Fitting a nanobody to Saganbacteria thioredoxin

The nanobody covers a patch of Saganbacteria thioredoxin made of a loop bearing an exposed tryptophan, the prolines that follow it, a neighboring serine-containing loop, and the edges of a helix and a strand.

Target: MGEKPETTESQPLAEYLNQGLPAIVKLGADWCPPCRQMKPILKELAKELKGKVIVLDLDIEKHRDLAEQYGISSIPTTLFYNSKGKLKKKVVGFIGKDQILNILKTP

Starting nanobody: QVQLVESGGGLVQAGGSLRLSCAASGSTSNIEMMGWYRQAPGKQRELVAAIFSDGSIYYADSVKGRFTLSRDNAKNTVYLQMNSLKPEDTAVYYCNVGLLWRYWGQGTQVTVSS

Computed backbone of the complex, before any changes:
């Protein structure tokens, strides 16, 4: 909802991607140290980008089909979708706020 | 494309120690984590320990304080030092690069007798 990253517990990923906004989808796990390091970054971005970019923080164990679809074998992995719901970029490993914002600025 | 070679398993009495090794070769670029899983008969495969590219390490609660994971970055090799072994540690141990399902070898059997 605005001040923290979304999850798929209230609606499926496809419905988030169908809102005409770009989306950031991080796949991780609570036990994963670099994934935990990304959590405050994603919380800050979810707040700053409210209404402009959808930010999702998803558990990879609950999204194995998505991992299979994009060949994801490591966490954290961040997927960037454009406003038409198409995958624009996949980044493996920790990324910081400046890296995320730079990726969002490219078409 | 990634090849994994596990070694170091065997039979040991409770309280004993074993050191497992896993070497990765082939297409090893973009490996962000390496680790060990285990599977006991009739149970699901579980993550035991994993080391990430930033050097951080995860341990399952059941092995914390007894097992130590380390890595030789130059060789893409991880080592699992298993101390104070218990019969419940008996399992096939699998090395993996990544999470769960892509790069599984035959594993190495660890059997801990009482």
């Amino acid at each position: 909802m605005g001040e923290k990253p979304e999850t798929t517990e209230s609606q499926p990923l496809a419905e988030y991607l169908n809102q005409g906004l770009p989306a950031i989808v991080k796949l991780g796990a609570d036990w994963c140290p670099p994934c935990r390091q990304m959590k405050p970054i994603l919380k800050e971005l979810a707040k700053e980008l409210k209404g402009k970019v959808i930010v999702l923080d998803l558990d990879i164990e609950k999204h194995r089909d998505l991992a299979e679809q994009y060949g994801i074998s490591s966490i954290p992995t961040t997927l960037f979708y454009n406003s038409k719901g198409k995958l624009k970029k996949k980044v493996v490993g920790f990324i910081g706020k400046d890296q995320i914002l730079n990726i969002l600025k490219t078409p | 494309q990634v090849q994994l070679v596990e070694s170091g398993g065997g039979l040991v009495q409770a309280g004993g120690s074993l050191r497992l090794s896993c070497a990765a070769s082939g297409s090893t670029s973009n490996i962000e984590m390496m680790g060990w899983y285990r599977q006991a008969p009739g149970k699901q495969r579980e993550l035991v320990a994993a080391i990430f590219s930033d050097g951080s390490i995860y341990y399952a609660d059941s092995v914390k304080g007894r097992f130590t994971l380390s890595r030789d970055n130059a060789k893409n090799t991880v080592y699992l030092q298993m101390n104070s072994l218990k019969p419940e540690d008996t399992a096939v141990y699998y090395c993996n690069v990544g999470l769960l399902w892509r790069y599984w070898g035959q594993g190495t059997q660890v059997t801990v007798s009482s």

Every structure and binding effect here is inferred by computation, and none has been measured. Numbering is sequential along each chain, rather than by an antibody scheme.

Initially, the binder's M33, L47, F52, Y58 and L99 surround target W31. Binder F52 and S56 meet target P33, binder E32 lies against target V92 and G93, and binder W101 rests on target R64 and A67. Each round mutates the incumbent, the best design so far.

Problem: What does N30S do in the binder's CDR1 loop?

Solution: Predicted binding is essentially unchanged, and the incumbent stays. N30 only grazes target V92, and serine has no lasting contact. A salt bridge appears between binder R102 and target E68, without evident benefit.

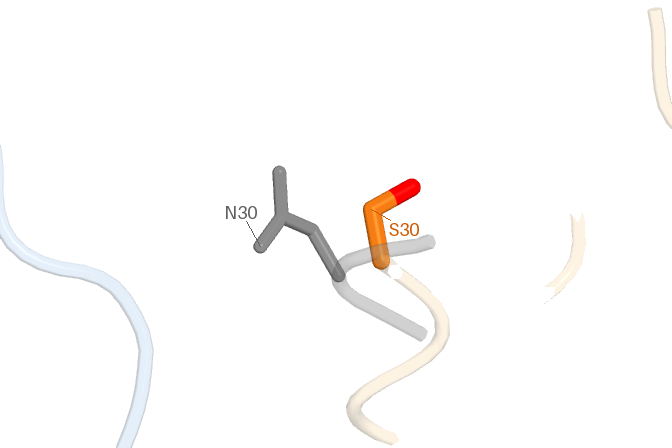
N30S, with the old side chain gray and the new orange; target residues, blue in other close-ups, are too distant to be drawn. In every panel, a dashed line is a polar contact in that particular model; the description keeps to bonds found in a majority of the models.

Problem: How does S56D/Y58F fare in CDR2?

Solution: The pair is computed to be very unfavorable and is dropped. S56 rests on target P33 and Y58 on target W31, but the variant cannot be placed reliably. A charge beside proline or the missing tyrosine hydroxyl could be responsible.

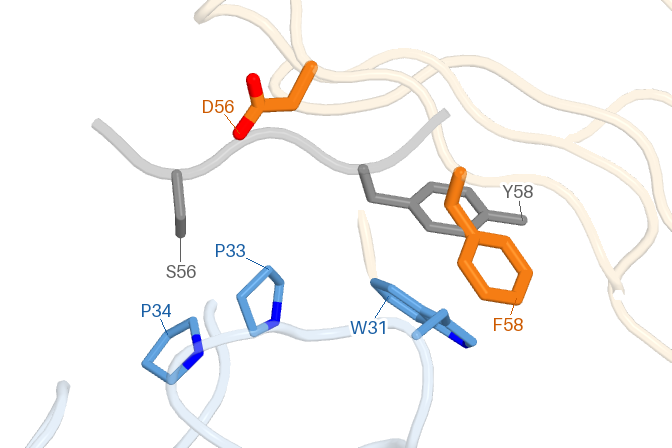
S56D/Y58F with target W31, P33 and P34.

Problem: What follows from G98F in CDR3?

Solution: It comes out behind in the prediction, so glycine stays. G98 skims target S73 and S74, and phenylalanine yields no dependable model of the complex. The ring may be too bulky here.

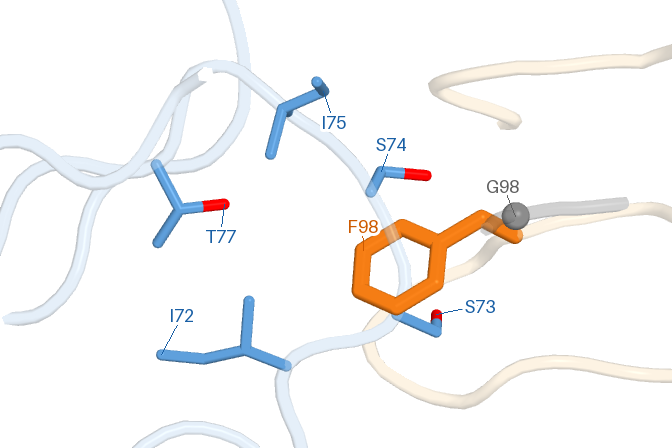
G98F, overlaid on the earlier pose, with target I72 to I75 and T77.

Problem: What is the effect of L99M in CDR3?

Solution: It is predicted to boost binding and becomes the incumbent. Methionine keeps leucine's packing on target W31, I60 and I75 and its backbone hydrogen bond with target S73, while also reaching target E61. An unbranched, flexible chain may fit this largely hydrophobic spot more closely.

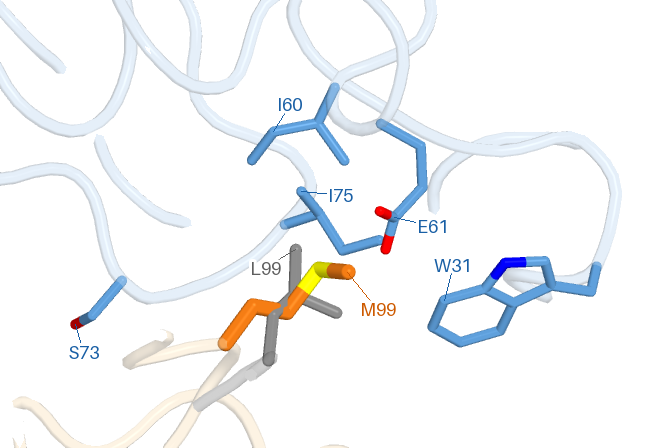
L99M with target W31, I60, E61, S73 and I75.

Problem: How does F52W compare in CDR2?

Solution: Predicted binding is stronger, and W52 is carried forward. Both rings lie against target W31, C32, P33 and P34, but tryptophan adds a hydrogen bond to the backbone of target I75. Its ring NH, which phenylalanine lacks, plausibly explains the gain.

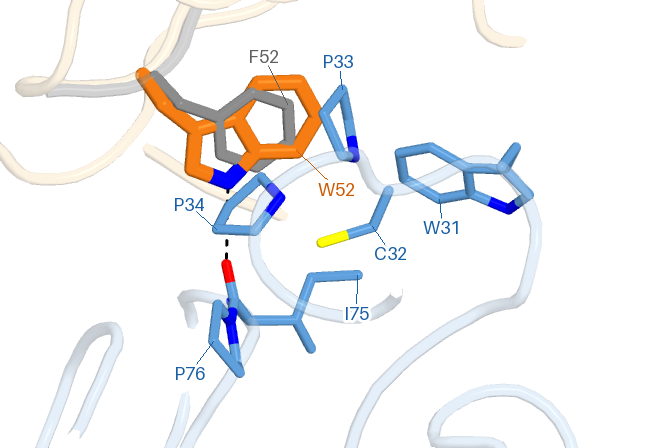
F52W with target W31 to P34, I75 and P76.

Problem: What happens with G98S in CDR3?

Solution: The mutation is computed to be unfavorable and is discarded. Where glycine hardly engages, serine packs on target S73 and hydrogen-bonds to its backbone. However, binder E32, M33 and W101 lose contact with target S74, W31 and I60, respectively, which may outweigh the new bond.

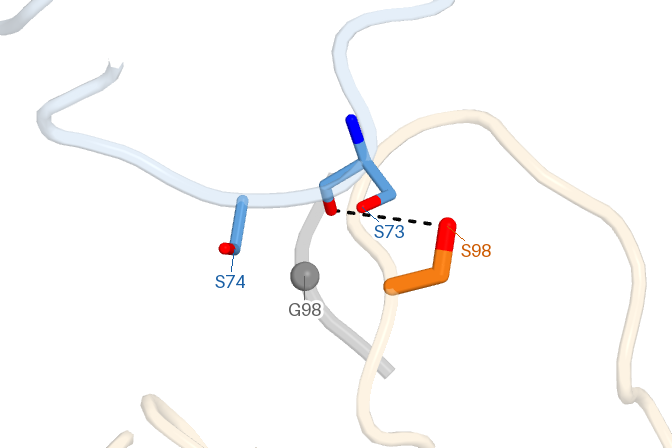
G98S with target S73 and S74.

Problem: What does E32L/Y58L do across CDR1 and CDR2?

Solution: It comes out far behind in the prediction and is not kept. E32 lies against target S74, V92 and G93, and Y58 against target W31; with the leucines, no reliable pose emerges. Losing a polar group or an aromatic ring could each matter.

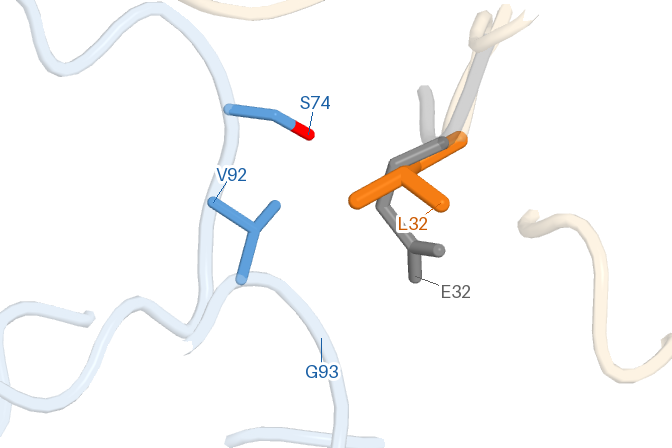
E32L with target S74, V92 and G93.

Problem: What is the effect of I57E in CDR2?

Solution: It is computed to be neutral, leaving the incumbent in place. Both side chains merely brush target P33, probably why the added charge matters so little.

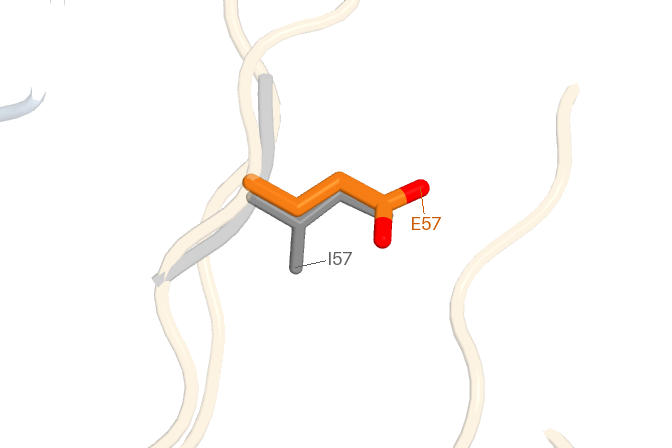
I57E, with no target residue near enough to be drawn.

Problem: How does Y58I/W101Q fare across CDR2 and CDR3?

Solution: The pair is predicted to diminish binding sharply and is dropped. It removes the aromatic rings that cover target W31 (Y58) and target I60, R64 and A67 (W101), and the variant's placement is uncertain. The separate costs are unknown.

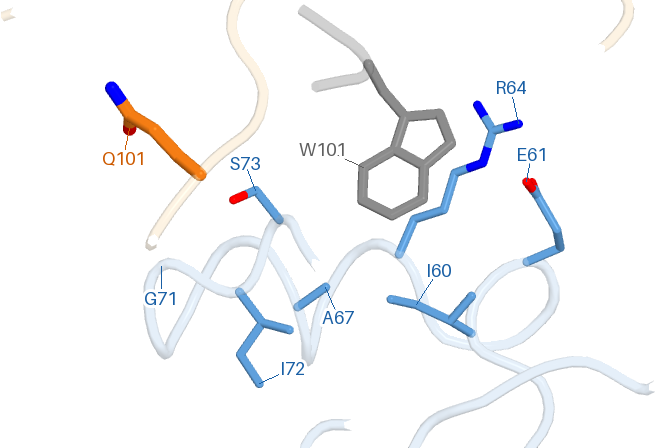
W101Q, overlaid on the earlier pose, with target residues including I60, R64 and A67.

Problem: What follows from M33I in CDR1?

Solution: Predicted binding is weaker, so methionine stays. Isoleucine keeps contact with target S74 but trades W31 for I75. Binder E32 also leaves target G93, and binder M99 leaves target E61. The shorter, branched side chain may disturb its neighbors' fit.

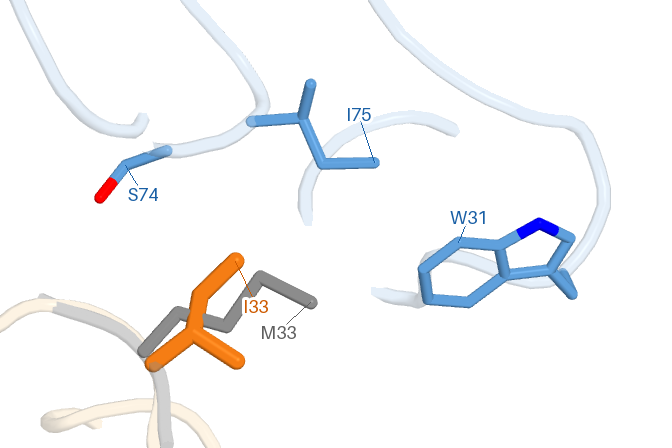
M33I with target W31, S74 and I75.

Problem: What does S56P do in CDR2?

Solution: It comes out behind in the prediction and is set aside. Proline retains serine's contact with target P33 and adds P34, so the contacts do not explain the loss. Its rigid backbone might strain the loop.

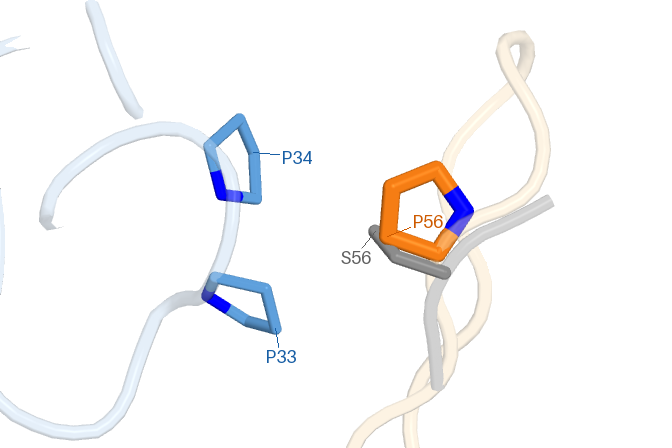
S56P with target P33 and P34.

Problem: How does G98D compare in CDR3?

Solution: It comes out level in the prediction, and the incumbent stands. Aspartate sits more closely on target S73 than glycine does. Binder M99 gains packing on target S73 and S74 but loses E61, binder L100 shifts from target S73 to A67, and binder M33 leaves target W31. These exchanges may cancel out.

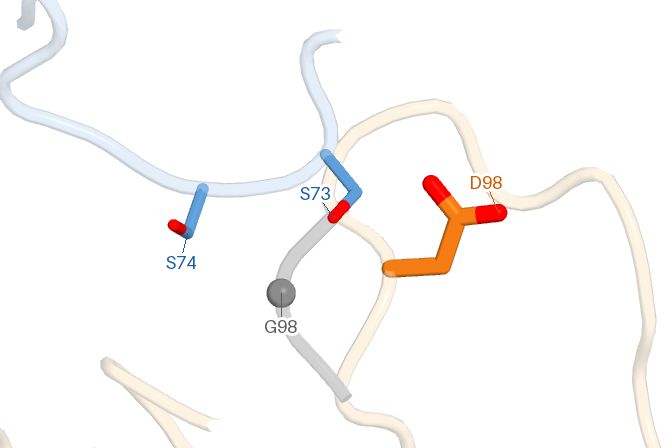
G98D with target S73 and S74.

Problem: What happens with D54Y in CDR2?

Solution: It is computed to be unfavorable, and D54 is retained. Aspartate only skirts target P34 and Q37, while tyrosine finds no steady partner. Such marginal contacts leave the decline unexplained.

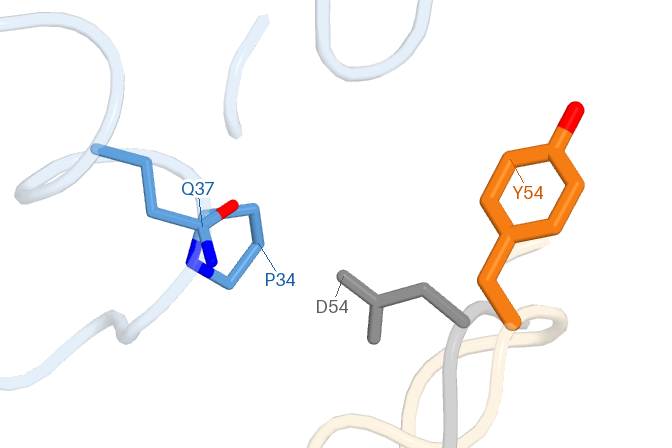
D54Y with target P34 and Q37.

Problem: What is the effect of E32N/G98D across CDR1 and CDR3?

Solution: The pair comes out ahead in the prediction, and both mutations enter the incumbent. E32 simply packs against target S74, V92 and G93, whereas N32 hydrogen-bonds to S74 and the I75 backbone while still touching V92. D98 brings the contact with target S73 and much of the rearrangement seen before. Since G98D alone is computed to be neutral, the gain points to asparagine, whose short amide can both donate and accept hydrogen bonds. It may still need D98 alongside it.

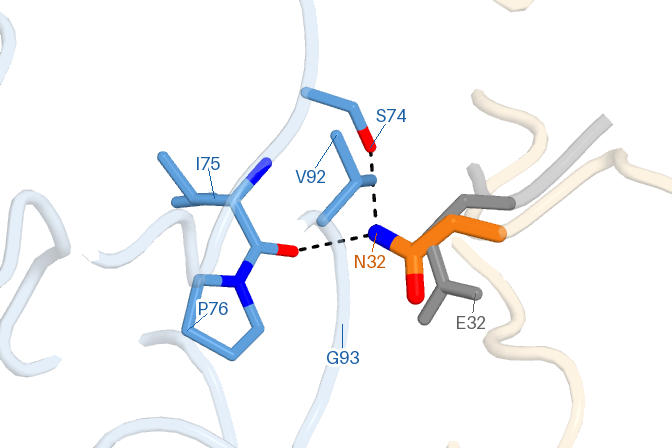
E32N with target S74, I75, P76, V92 and G93.

Problem: What does M99Q do in CDR3?

Solution: Predicted binding is much weaker, and M99 stays. Methionine packs on target W31, S73, S74 and I75 and makes a backbone hydrogen bond with S73; glutamine only grazes S73. Binder D98 picks up a backbone bond to that serine, but binder L100 loses target A67. Though similar in length to methionine, glutamine seems too polar for this spot.

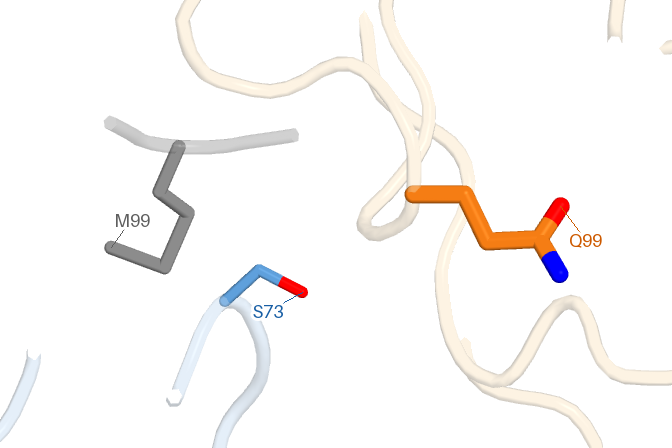
M99Q with target S73, the old binder overlaid on the new pose.

Problem: How does L100F fare in CDR3?

Solution: It is computed to be favorable and joins the incumbent. Leucine rests on target A67, while phenylalanine spreads over I60, R64, A67 and I72. Binder R102 also gains hydrogen bonds to target S73 and the I72 backbone, and binder M33 packs on target S74. The broad ring probably fills the space beside the helix and settles the loop.

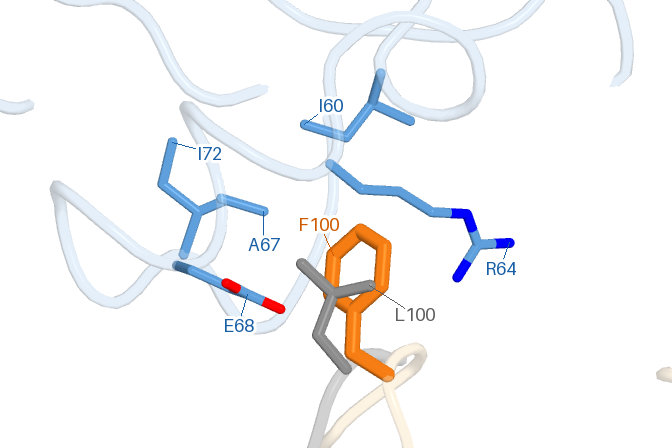
L100F with target I60, R64, A67, E68 and I72.

Problem: What follows from D98Q in CDR3?

Solution: It is predicted to diminish binding greatly, so aspartate stays. D98 sits against target S73, whereas glutamine leaves no trustworthy pose. Length may be the trouble, as with phenylalanine here, though the result for serine shows that being small is not enough.

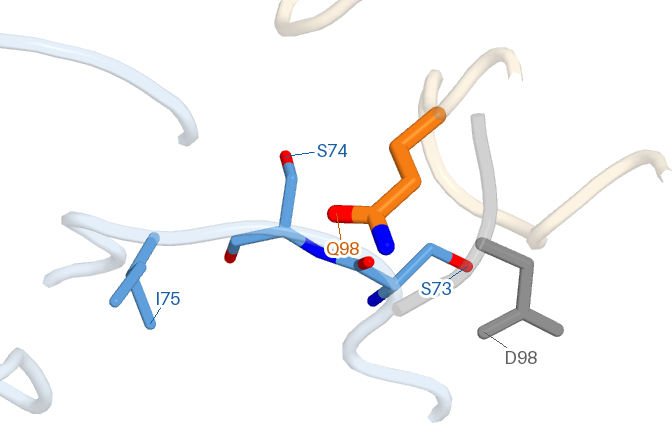
D98Q, overlaid on the earlier pose, with target S73, S74 and I75.

Problem: How does I57S/F100K compare across CDR2 and CDR3?

Solution: It falls far behind in the prediction and is discarded. Position 57 still only brushes target P33. Lysine gives up phenylalanine's packing on target I60, R64, A67 and I72, and binder R102 loses its hydrogen bonds. A positive charge in a hydrophobic patch beside arginine is the likelier cause, although neither mutation is tested alone.

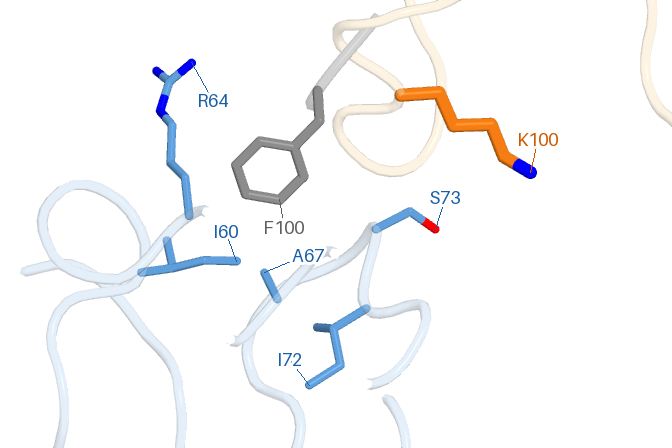
F100K with target I60, R64, A67, I72 and S73.

Problem: What happens with N32S/D98Q across CDR1 and CDR3?

Solution: The pair is computed to be very unfavorable, and the incumbent holds. It replaces the residues that hydrogen-bond to target S74 and I75 (N32) and pack on target S73 (D98), and the complex cannot be modelled reliably. D98Q alone has a similar effect, so the contribution of N32S is unknown.

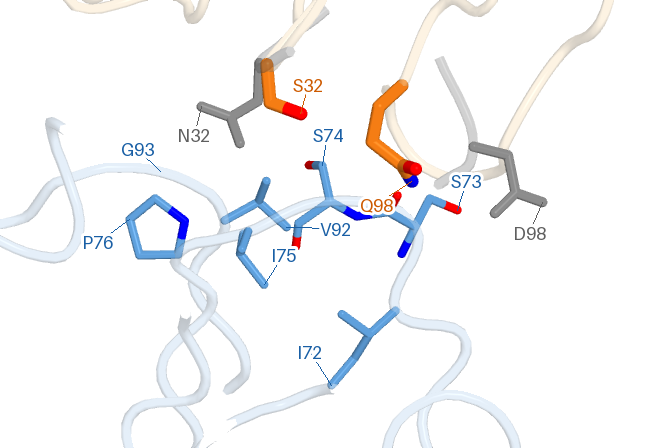
N32S/D98Q, overlaid on the earlier pose, with target I72 to P76, V92 and G93.

The best design overall carries E32N/F52W/G98D/L99M/L100F. Its interface is modelled with confidence, and its predicted binding is much stronger than the starting nanobody's.

Final nanobody: QVQLVESGGGLVQAGGSLRLSCAASGSTSNINMMGWYRQAPGKQRELVAAIWSDGSIYYADSVKGRFTLSRDNAKNTVYLQMNSLKPEDTAVYYCNVDMFWRYWGQGTQVTVSS

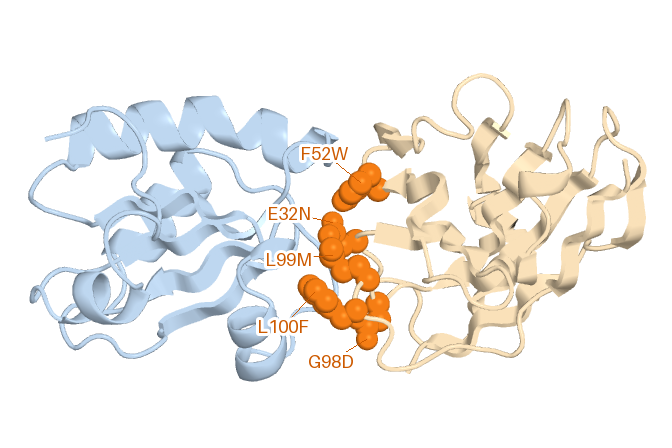
The final complex, with the target pale blue, the binder pale orange and the mutated side chains as orange spheres.

The predictions favor hydrophobic cover for target W31 and the nearby helix, together with hydrogen bonds to the target's I72 to I75 loop. On the binder, that means tryptophan at 52, a flexible nonpolar chain at 99 and an aromatic ring at 100. A short amide at 32, accompanied by aspartate at 98, suits the loop, and R102 supplies further hydrogen bonds. Binder M33 and S56 are best kept, as are L47, which is untested, and Y58 and W101, which are replaced only in paired mutations.

The predictions argue against glutamine at 99, long or bulky side chains or serine at 98, isoleucine at 33, proline at 56, tyrosine at 54 and probably lysine at 100. Positions 30 and 57 lie at the margin and show little effect from the single mutations tried.